# Mutating a helical minibinder against ribosomal protein bL21

The binder covers a surface of large ribosomal subunit protein bL21 built from β-strands and their adjoining loops, where aliphatic side chains lie among polar and charged ones. It is an 81-residue minibinder that meets this surface with its first two helices.

Target sequence: MYAIIKTGGKQYKVAEGDSVFVEKLDAAEGSEVTFDEVILVANGDDVKVGTPLVDGAKVTAKVEKQGKEKKVVTFKYKPKKHSHSKYGHRQPYTKVTVEKIEA

Starting binder sequence: LREILEQFIRTYMKLLDLVGERETERVFRYMRIAYAIAIARDTGGRISEREGKRLIDRARREAIRRYERMLRARRALRHHQ

Predicted structure:
């Protein structure tokens, strides 16, 4: 059984018990979050398809960690112009463990 | 209508990337029906479910083309790294 969810403008494949790294959520570590934008739920021959969302579906997850990715080495060409961009940007993320898929 | 087709394409490409071709083709059988019904509703029946299925079949081919382009771009980046 798995679902495709949408959060932070991105889609993720999730199954119960999976750890997933998603775009940062404003939630405390150890707290529970609910994803209610479910695009699809597949459970064997029981496939529910959202057009655009699967009505009444939700995914419950526990927040494991709030973190930042390792620095990405970025080659920025800066021809003598001031920029507010920072080298080595670390993308914020939230690690969650999927607890329940309800469809 | 265009939004329905774009969501189908994005979701199909995501499935190819995350669950592979065999599972994506299995799930497509359900998606085709569901999206065809959604198209008929969205257009007030102006586009029938049968016509909607044909539109989804075309959108699937476009999704495959986009996915193949994405894979080629990924290979090109690896060779420059």
């Amino acid at each position: 059984m798995y679902a495709i969810i949408k959060t932070g403008g991105k889609q993720y494949k999730v199954a119960e018990g999976d750890s997933v790294f998603v775009e940062k959520l404003d939630a405390a570590e150890g707290s529970e979050v609910t994803f209610d934008e479910v695009i699809l739920v597949a459970n064997g021959d029981d496939v529910k398809v959202g057009t655009p969302l699967v009505d009444g579906a939700k995914v419950t997850a526990k927040v494991e960690k709030q973190g930042k990715e390792k620095k990405v080495v970025t080659f920025k060409y800066k021809p003598k112009k001031h920029s507010h961009s920072k080298y080595g940007h670390r993308q914020p993320y939230t690690k969650v463990t999927v607890e329940k898929i309800e469809a | 209508l265009r939004e329905i087709l774009e969501q189908f394409i994005r979701t199909y490409m995501k499935l190819l990337d995350l669950v592979g071709e065999r599972e994506t083709e299995r799930v497509f059988r359900y998606m085709r029906i569901a999206y065809a019904i959604a198209i008929a509703r969205d257009t007030g029946g102006r586009i029938s479910e049968r016509e909607g299925k044909r539109l989804i079949d075309r959108a699937r081919r476009e999704a495959i083309r986009r996915y193949e382009r994405m894979l080629r771009a990924r290979r090109a980046l690896r060779h420059h790294q």

All structures and outcomes here are computed, so experiments might show something different. Each variant is made from, and compared with, the best design so far, called the incumbent.

## K14V

Judged against the incumbent, K14V confers essentially no change in predicted binding. In helix 1, the lysine rests against target Q11, whereas valine only grazes target I4, Q11 and K13. The long, charged side chain appears dispensable, but the mutation is not adopted.

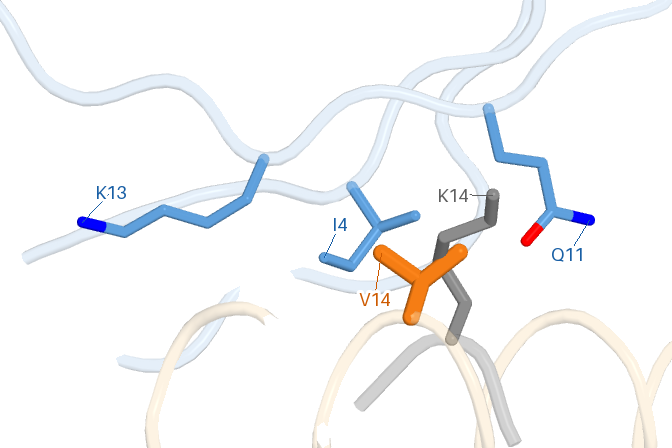
Binder K14V beside target I4, Q11 and K13, with the old side chain gray, the new one orange and target residues blue, as in all close-ups. Throughout, dashed lines are the polar contacts of just the one model drawn; the description keeps to bonds found in a majority of the models.

## R26N

R26N rates as a loss for predicted binding. From helix 2, arginine hydrogen-bonds to the backbone of target G44 and forms a salt bridge with target D45. Asparagine, shorter and neutral, merely brushes both, suggesting that this loop favors reach and positive charge.

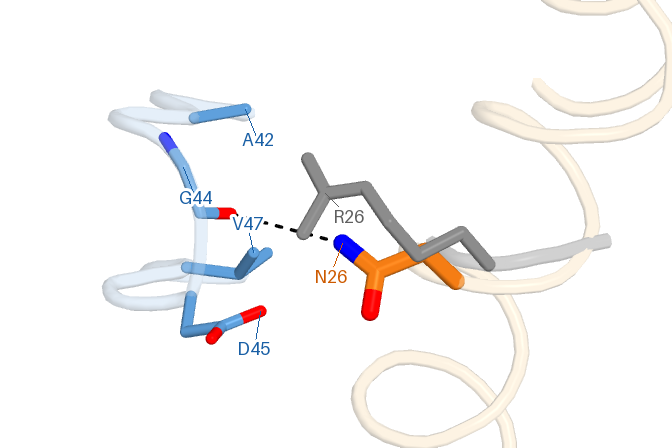
Binder R26N with target A42, G44, D45 and V47.

## E23R

With E23R, the complex is expected to form far less readily. The helix 2 glutamate lies against target Y2 and hydrogen-bonds to it. The arginine variant has no reliable pose, so any explanation is tentative, but a longer, positive side chain cannot accept a hydrogen bond as a carboxylate does.

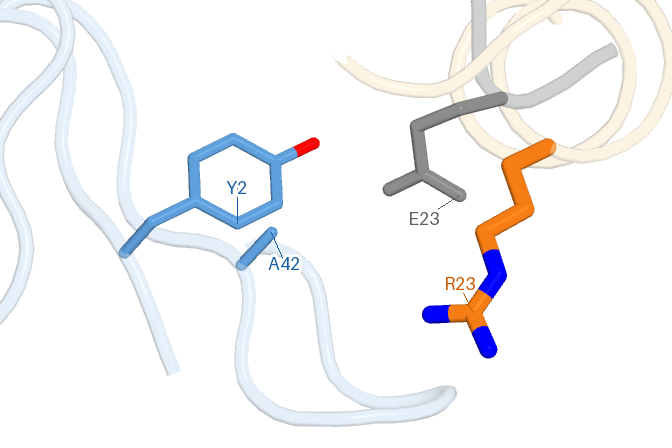
Binder E23R with target Y2 and A42.

## Y30F

Y30F leaves modelled binding about level with the incumbent and is not kept. Removing the hydroxyl from this helix 2 residue eliminates a hydrogen bond to the backbone of target D45, while the ring still contacts target D45 and V47. That bond apparently contributes little.

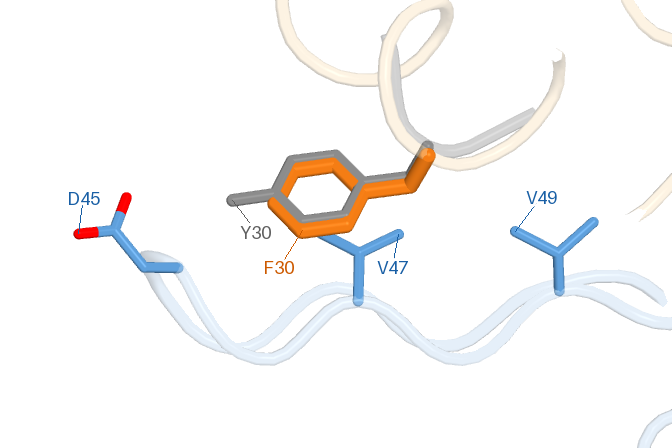
Binder Y30F with target D45, V47 and V49.

## Q7S, T11Y and Y30L

Together, Q7S, T11Y and Y30L count as a heavy loss for predicted binding. In helix 1, glutamine hydrogen-bonds to the backbone of target G50 and P52, whereas the shorter serine makes no lasting contact. Binder Y11 still meets target I39, and binder L30 retains target V47 without the bond to D45. Losing the glutamine's bonds is a plausible cause, but no mutation is isolated.

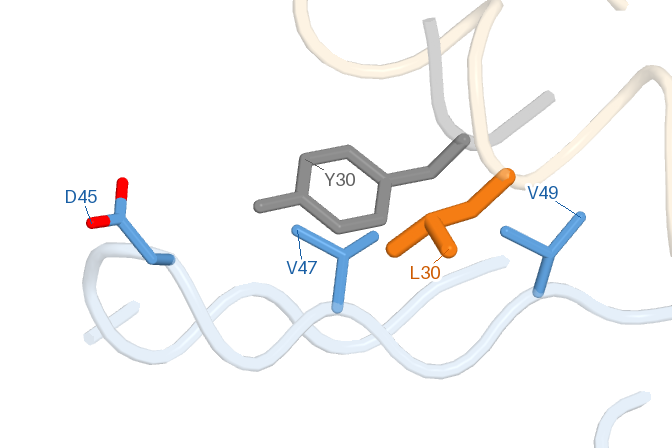
Binder Y30L with target D45, V47 and V49.

## V27Q

With V27Q, the complex is predicted to assemble much less readily. The helix 2 valine sits against target L40, and the glutamine variant cannot be placed with confidence. A larger, polar side chain is probably a poor match for this nonpolar site.

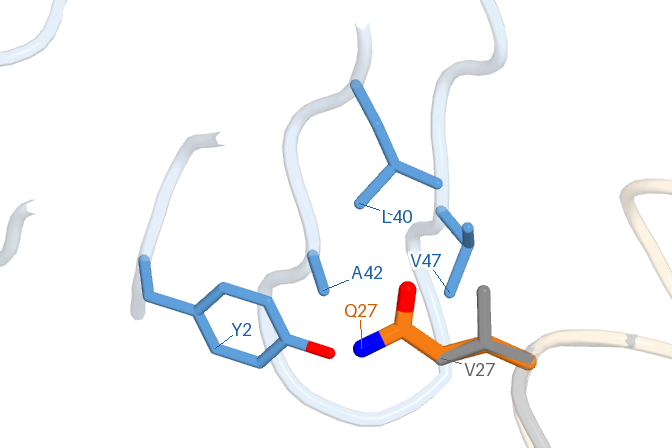
Binder V27Q, laid onto the earlier design's pose, with target Y2, L40, A42 and V47.

## V27A

Relative to the incumbent, V27A confers greatly diminished predicted binding. Alanine only skims target L40, V47 and V49. Helix 1 gains some packing, but binder Q7 loses both backbone hydrogen bonds and binder T11 leaves target I39. Being nonpolar seems insufficient at position 27 without enough bulk to fill the site.

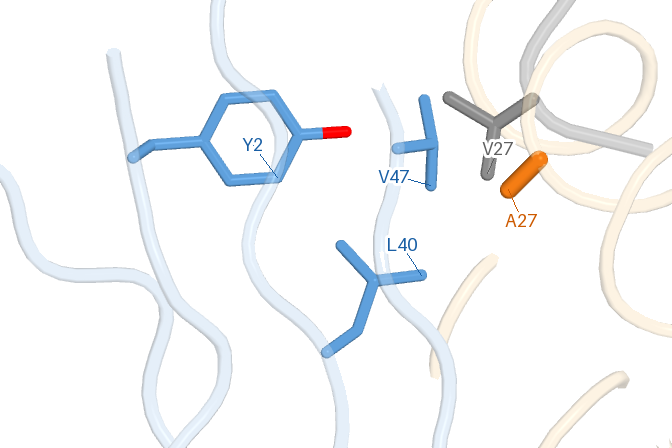
Binder V27A with target Y2, L40 and V47.

## R26P

R26P is a major loss for computed binding. Proline keeps neither of the arginine's interactions with target G44 and D45. Binder E23 also loses target Y2, and binder Q7 loses its bond to target G50. Proline lacks a backbone amide hydrogen and may distort helix 2, which would explain the wider damage.

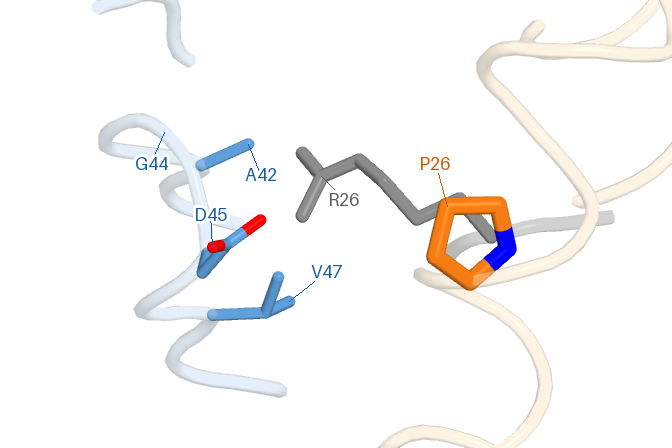
Binder R26P with target A42, G44, D45 and V47.

## E23I, R26Y and Y35L

If the binder takes on E23I, R26Y and Y35L, the complex is expected to form far less readily. No dependable pose emerges. These helix 2 mutations replace the side chains that bond to target Y2, G44 and D45, along with a ring lying on target V49 and T51. Their separate effects are unresolved.

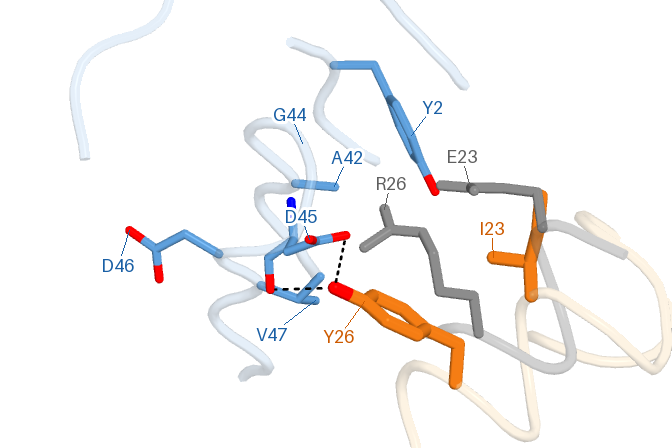
Binder R26Y and E23I with target Y2, A42, G44, D45, D46 and V47.

## M31W

Compared with the incumbent, M31W confers diminished predicted binding. The helix 2 methionine spans target L40 and V49. Tryptophan keeps V49 and adds a hydrogen bond to the backbone of target G50, but gives up L40. Binder Q7 loses its backbone bonds and binder T11 loses target I39, so the rigid ring may displace helix 1, despite new packing by binder L15 and L18.

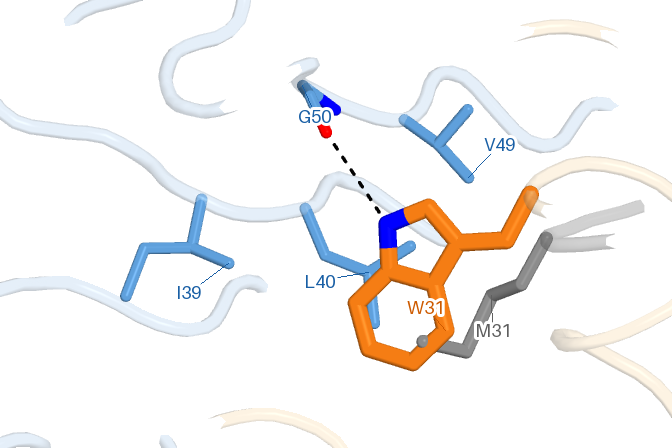
Binder M31W with target I39, L40, V49 and G50.

## R10E, K14V and Y30A

The combination of R10E, K14V and Y30A is a win for predicted binding and becomes the incumbent. In helix 1, glutamate settles against target Q11, which arginine only grazed, while binder V14 makes little contact. Binder A30 gives up the bond to target D45 but still touches target V47, which binder V27 now reaches too. K14V was neutral alone, hinting that the other mutations matter, although neither is isolated.

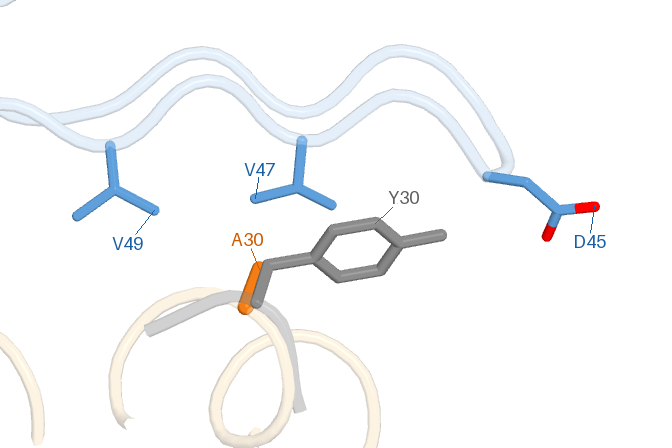
Binder Y30A with target D45, V47 and V49.

## T11E

With T11E, the complex is predicted to form more readily, and the mutation is carried forward. In the incumbent, this helix 1 threonine hydrogen-bonds to target Q11 and contacts target I39; glutamate keeps only the latter. Binder L15 gains target L40, and binder L18 moves from target K13 to I4 and Q11, while binder Q7 and E10 each lose an interaction. These exchanges do not clearly explain the gain, though negative charge may suit the lysine-bearing target surface.

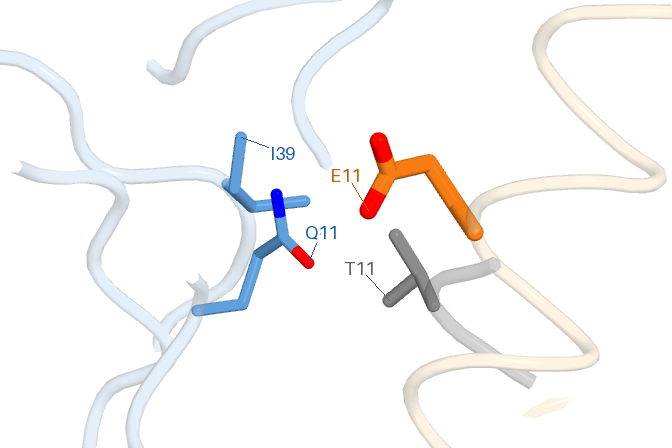
Binder T11E with target Q11 and I39.

## L15W

Judged against the new incumbent, L15W confers sharply diminished predicted binding. Tryptophan in helix 1 contacts target I4 and L40 just as leucine does, and the only loss is between binder Y35 and target V49. Crowding is possible, but the contacts do not account for so large a drop.

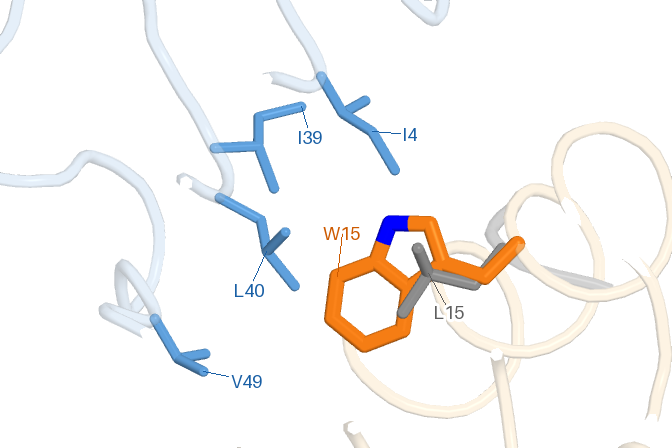
Binder L15W with target I4, I39, L40 and V49.

## L18N, V27F and Q81N

L18N, V27F and Q81N together rate as a severe loss for modelled binding. Binder N18 abandons the leucine's packing and only brushes target K13, while position 81, in the terminal loop, has no stable contact either way. Binder F27 extends beyond target L40 and V47 to Y2 and A42, and binder E23 loses Y2. The ring may crowd out that glutamate, although V27F is not tested alone.

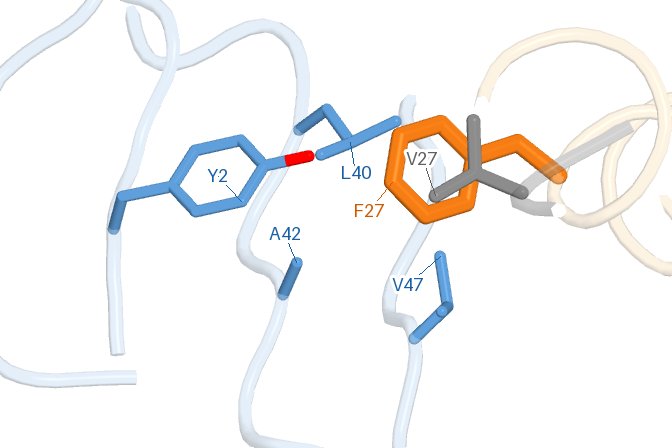
Binder V27F with target Y2, L40, A42 and V47.

## R26L

With R26L, the complex is expected to form much less readily. The binder adopts a different pose, with leucine against target V49 in place of the arginine's bonds to target G44 and D45. Leucine can supply neither polar interaction, which suggests that arginine helps position the binder.

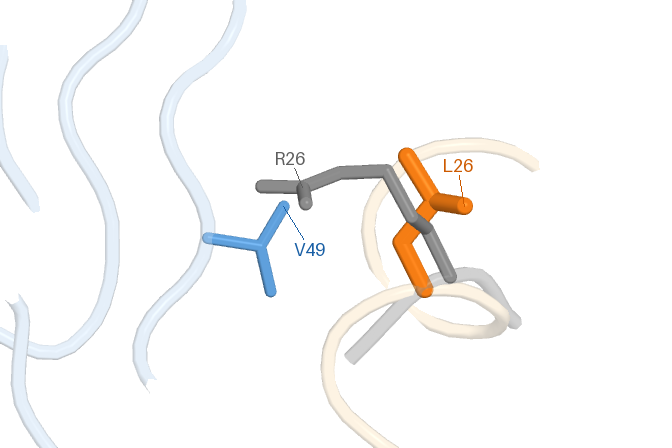
Binder R26L with target V49, the old binder laid onto the new pose.

## E23D

Against the incumbent, E23D confers much weaker predicted binding. Aspartate preserves both the hydrogen bond and the packing with target Y2. However, binder L15 loses target I4 and L40, and binder V27 loses L40. Holding the bond with a side chain one methylene shorter may pull the binder off its hydrophobic contacts.

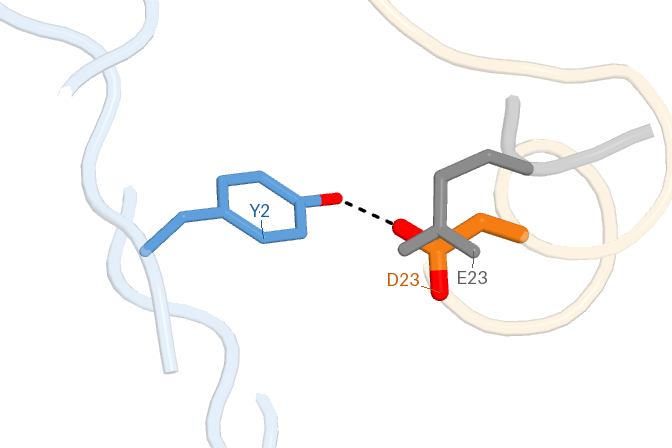
Binder E23D with target Y2.

## V19I

V19I is neutral for predicted binding and is not adopted. Both side chains at this helix 1 position lie against target Y2 and K13, although binder L15 loses target L40 in the variant. The extra carbon appears to be tolerated without benefit.

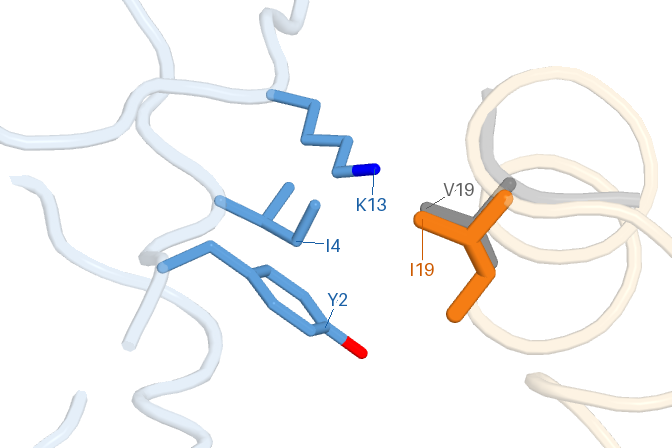
Binder V19I with target Y2, I4 and K13.

## E23D, R26H and Y35Q

With E23D, R26H and Y35Q, the complex is predicted to assemble far less readily. Its pose is too uncertain to assign contacts. E23D is damaging alone and could suffice. Histidine also lacks arginine's reach toward target G44 and D45, and glutamine removes the ring covering target V49 and T51.

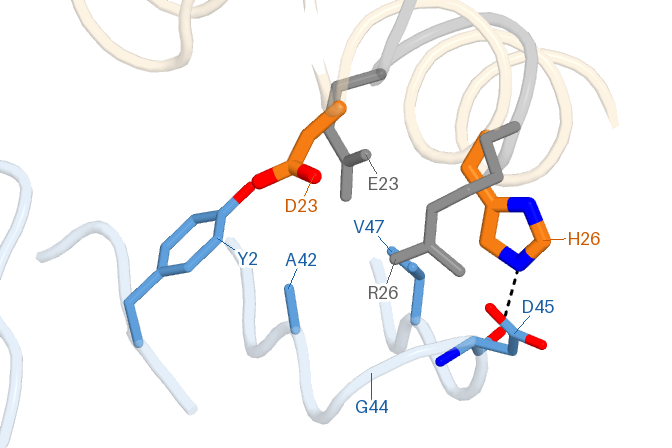
Binder R26H and E23D with target Y2, A42, G44, D45 and V47.

## L18E

Judged against the incumbent, L18E confers improved predicted binding and is retained. The helix 1 leucine contacts target I4, Q11 and Y12, whereas glutamate lies against target K13. Opposite charges may help, although no salt bridge is seen. Binder L15 loses target L40, but binder Q7 gains packing on target I39 and backbone-mediated hydrogen bonds with target Q11 and P52.

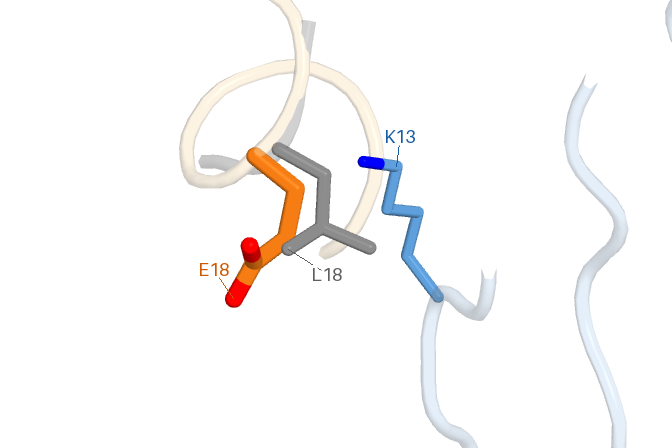
Binder L18E with target K13, the old binder laid onto the new pose.

## The resulting design

The best design carries R10E, T11E, K14V, L18E and Y30A. It is predicted to bind far better than the starting binder, with a confidently modelled interface that also places L77, in binder helix 3, against target F75.

Final binder sequence: LREILEQFIEEYMVLLDEVGERETERVFRAMRIAYAIAIARDTGGRISEREGKRLIDRARREAIRRYERMLRARRALRHHQ

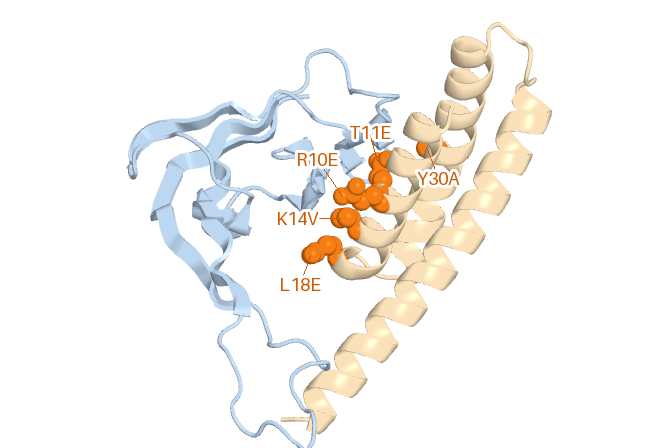
The whole final complex, with the target pale blue, the binder pale orange and side chains that differ from the start as orange spheres.

## What the predictions favor

The predictions favor a closely fitted hydrophobic center. Binder L15 covers target Y2 and I4, while binder V27 and M31 cover target L40, V47 and V49. These sites appear to need medium-sized nonpolar side chains. Binder A34, Y35 and A38 extend the packing across target V49 and T51, though none is tested alone.

Two polar positions flank this center: a full-length glutamate at binder position 23 for target Y2, and arginine at 26 for the target G44–D45 loop. In the final model, the arginine keeps its G44 backbone bond without the salt bridge. Binder Q7 also bonds to the target backbone, at P52.

The gains come with glutamates along helix 1, near target Q11 and K13. The evidence is direct at binder positions 11 and 18, and indirect at 10. Binder positions 14, 19 and 30 tolerate some variation.

The changes to avoid are tryptophan at binder positions 15 or 31, a smaller or polar residue at 27, shortening or charge reversal at 23, and replacing the arginine at 26, particularly with proline or leucine.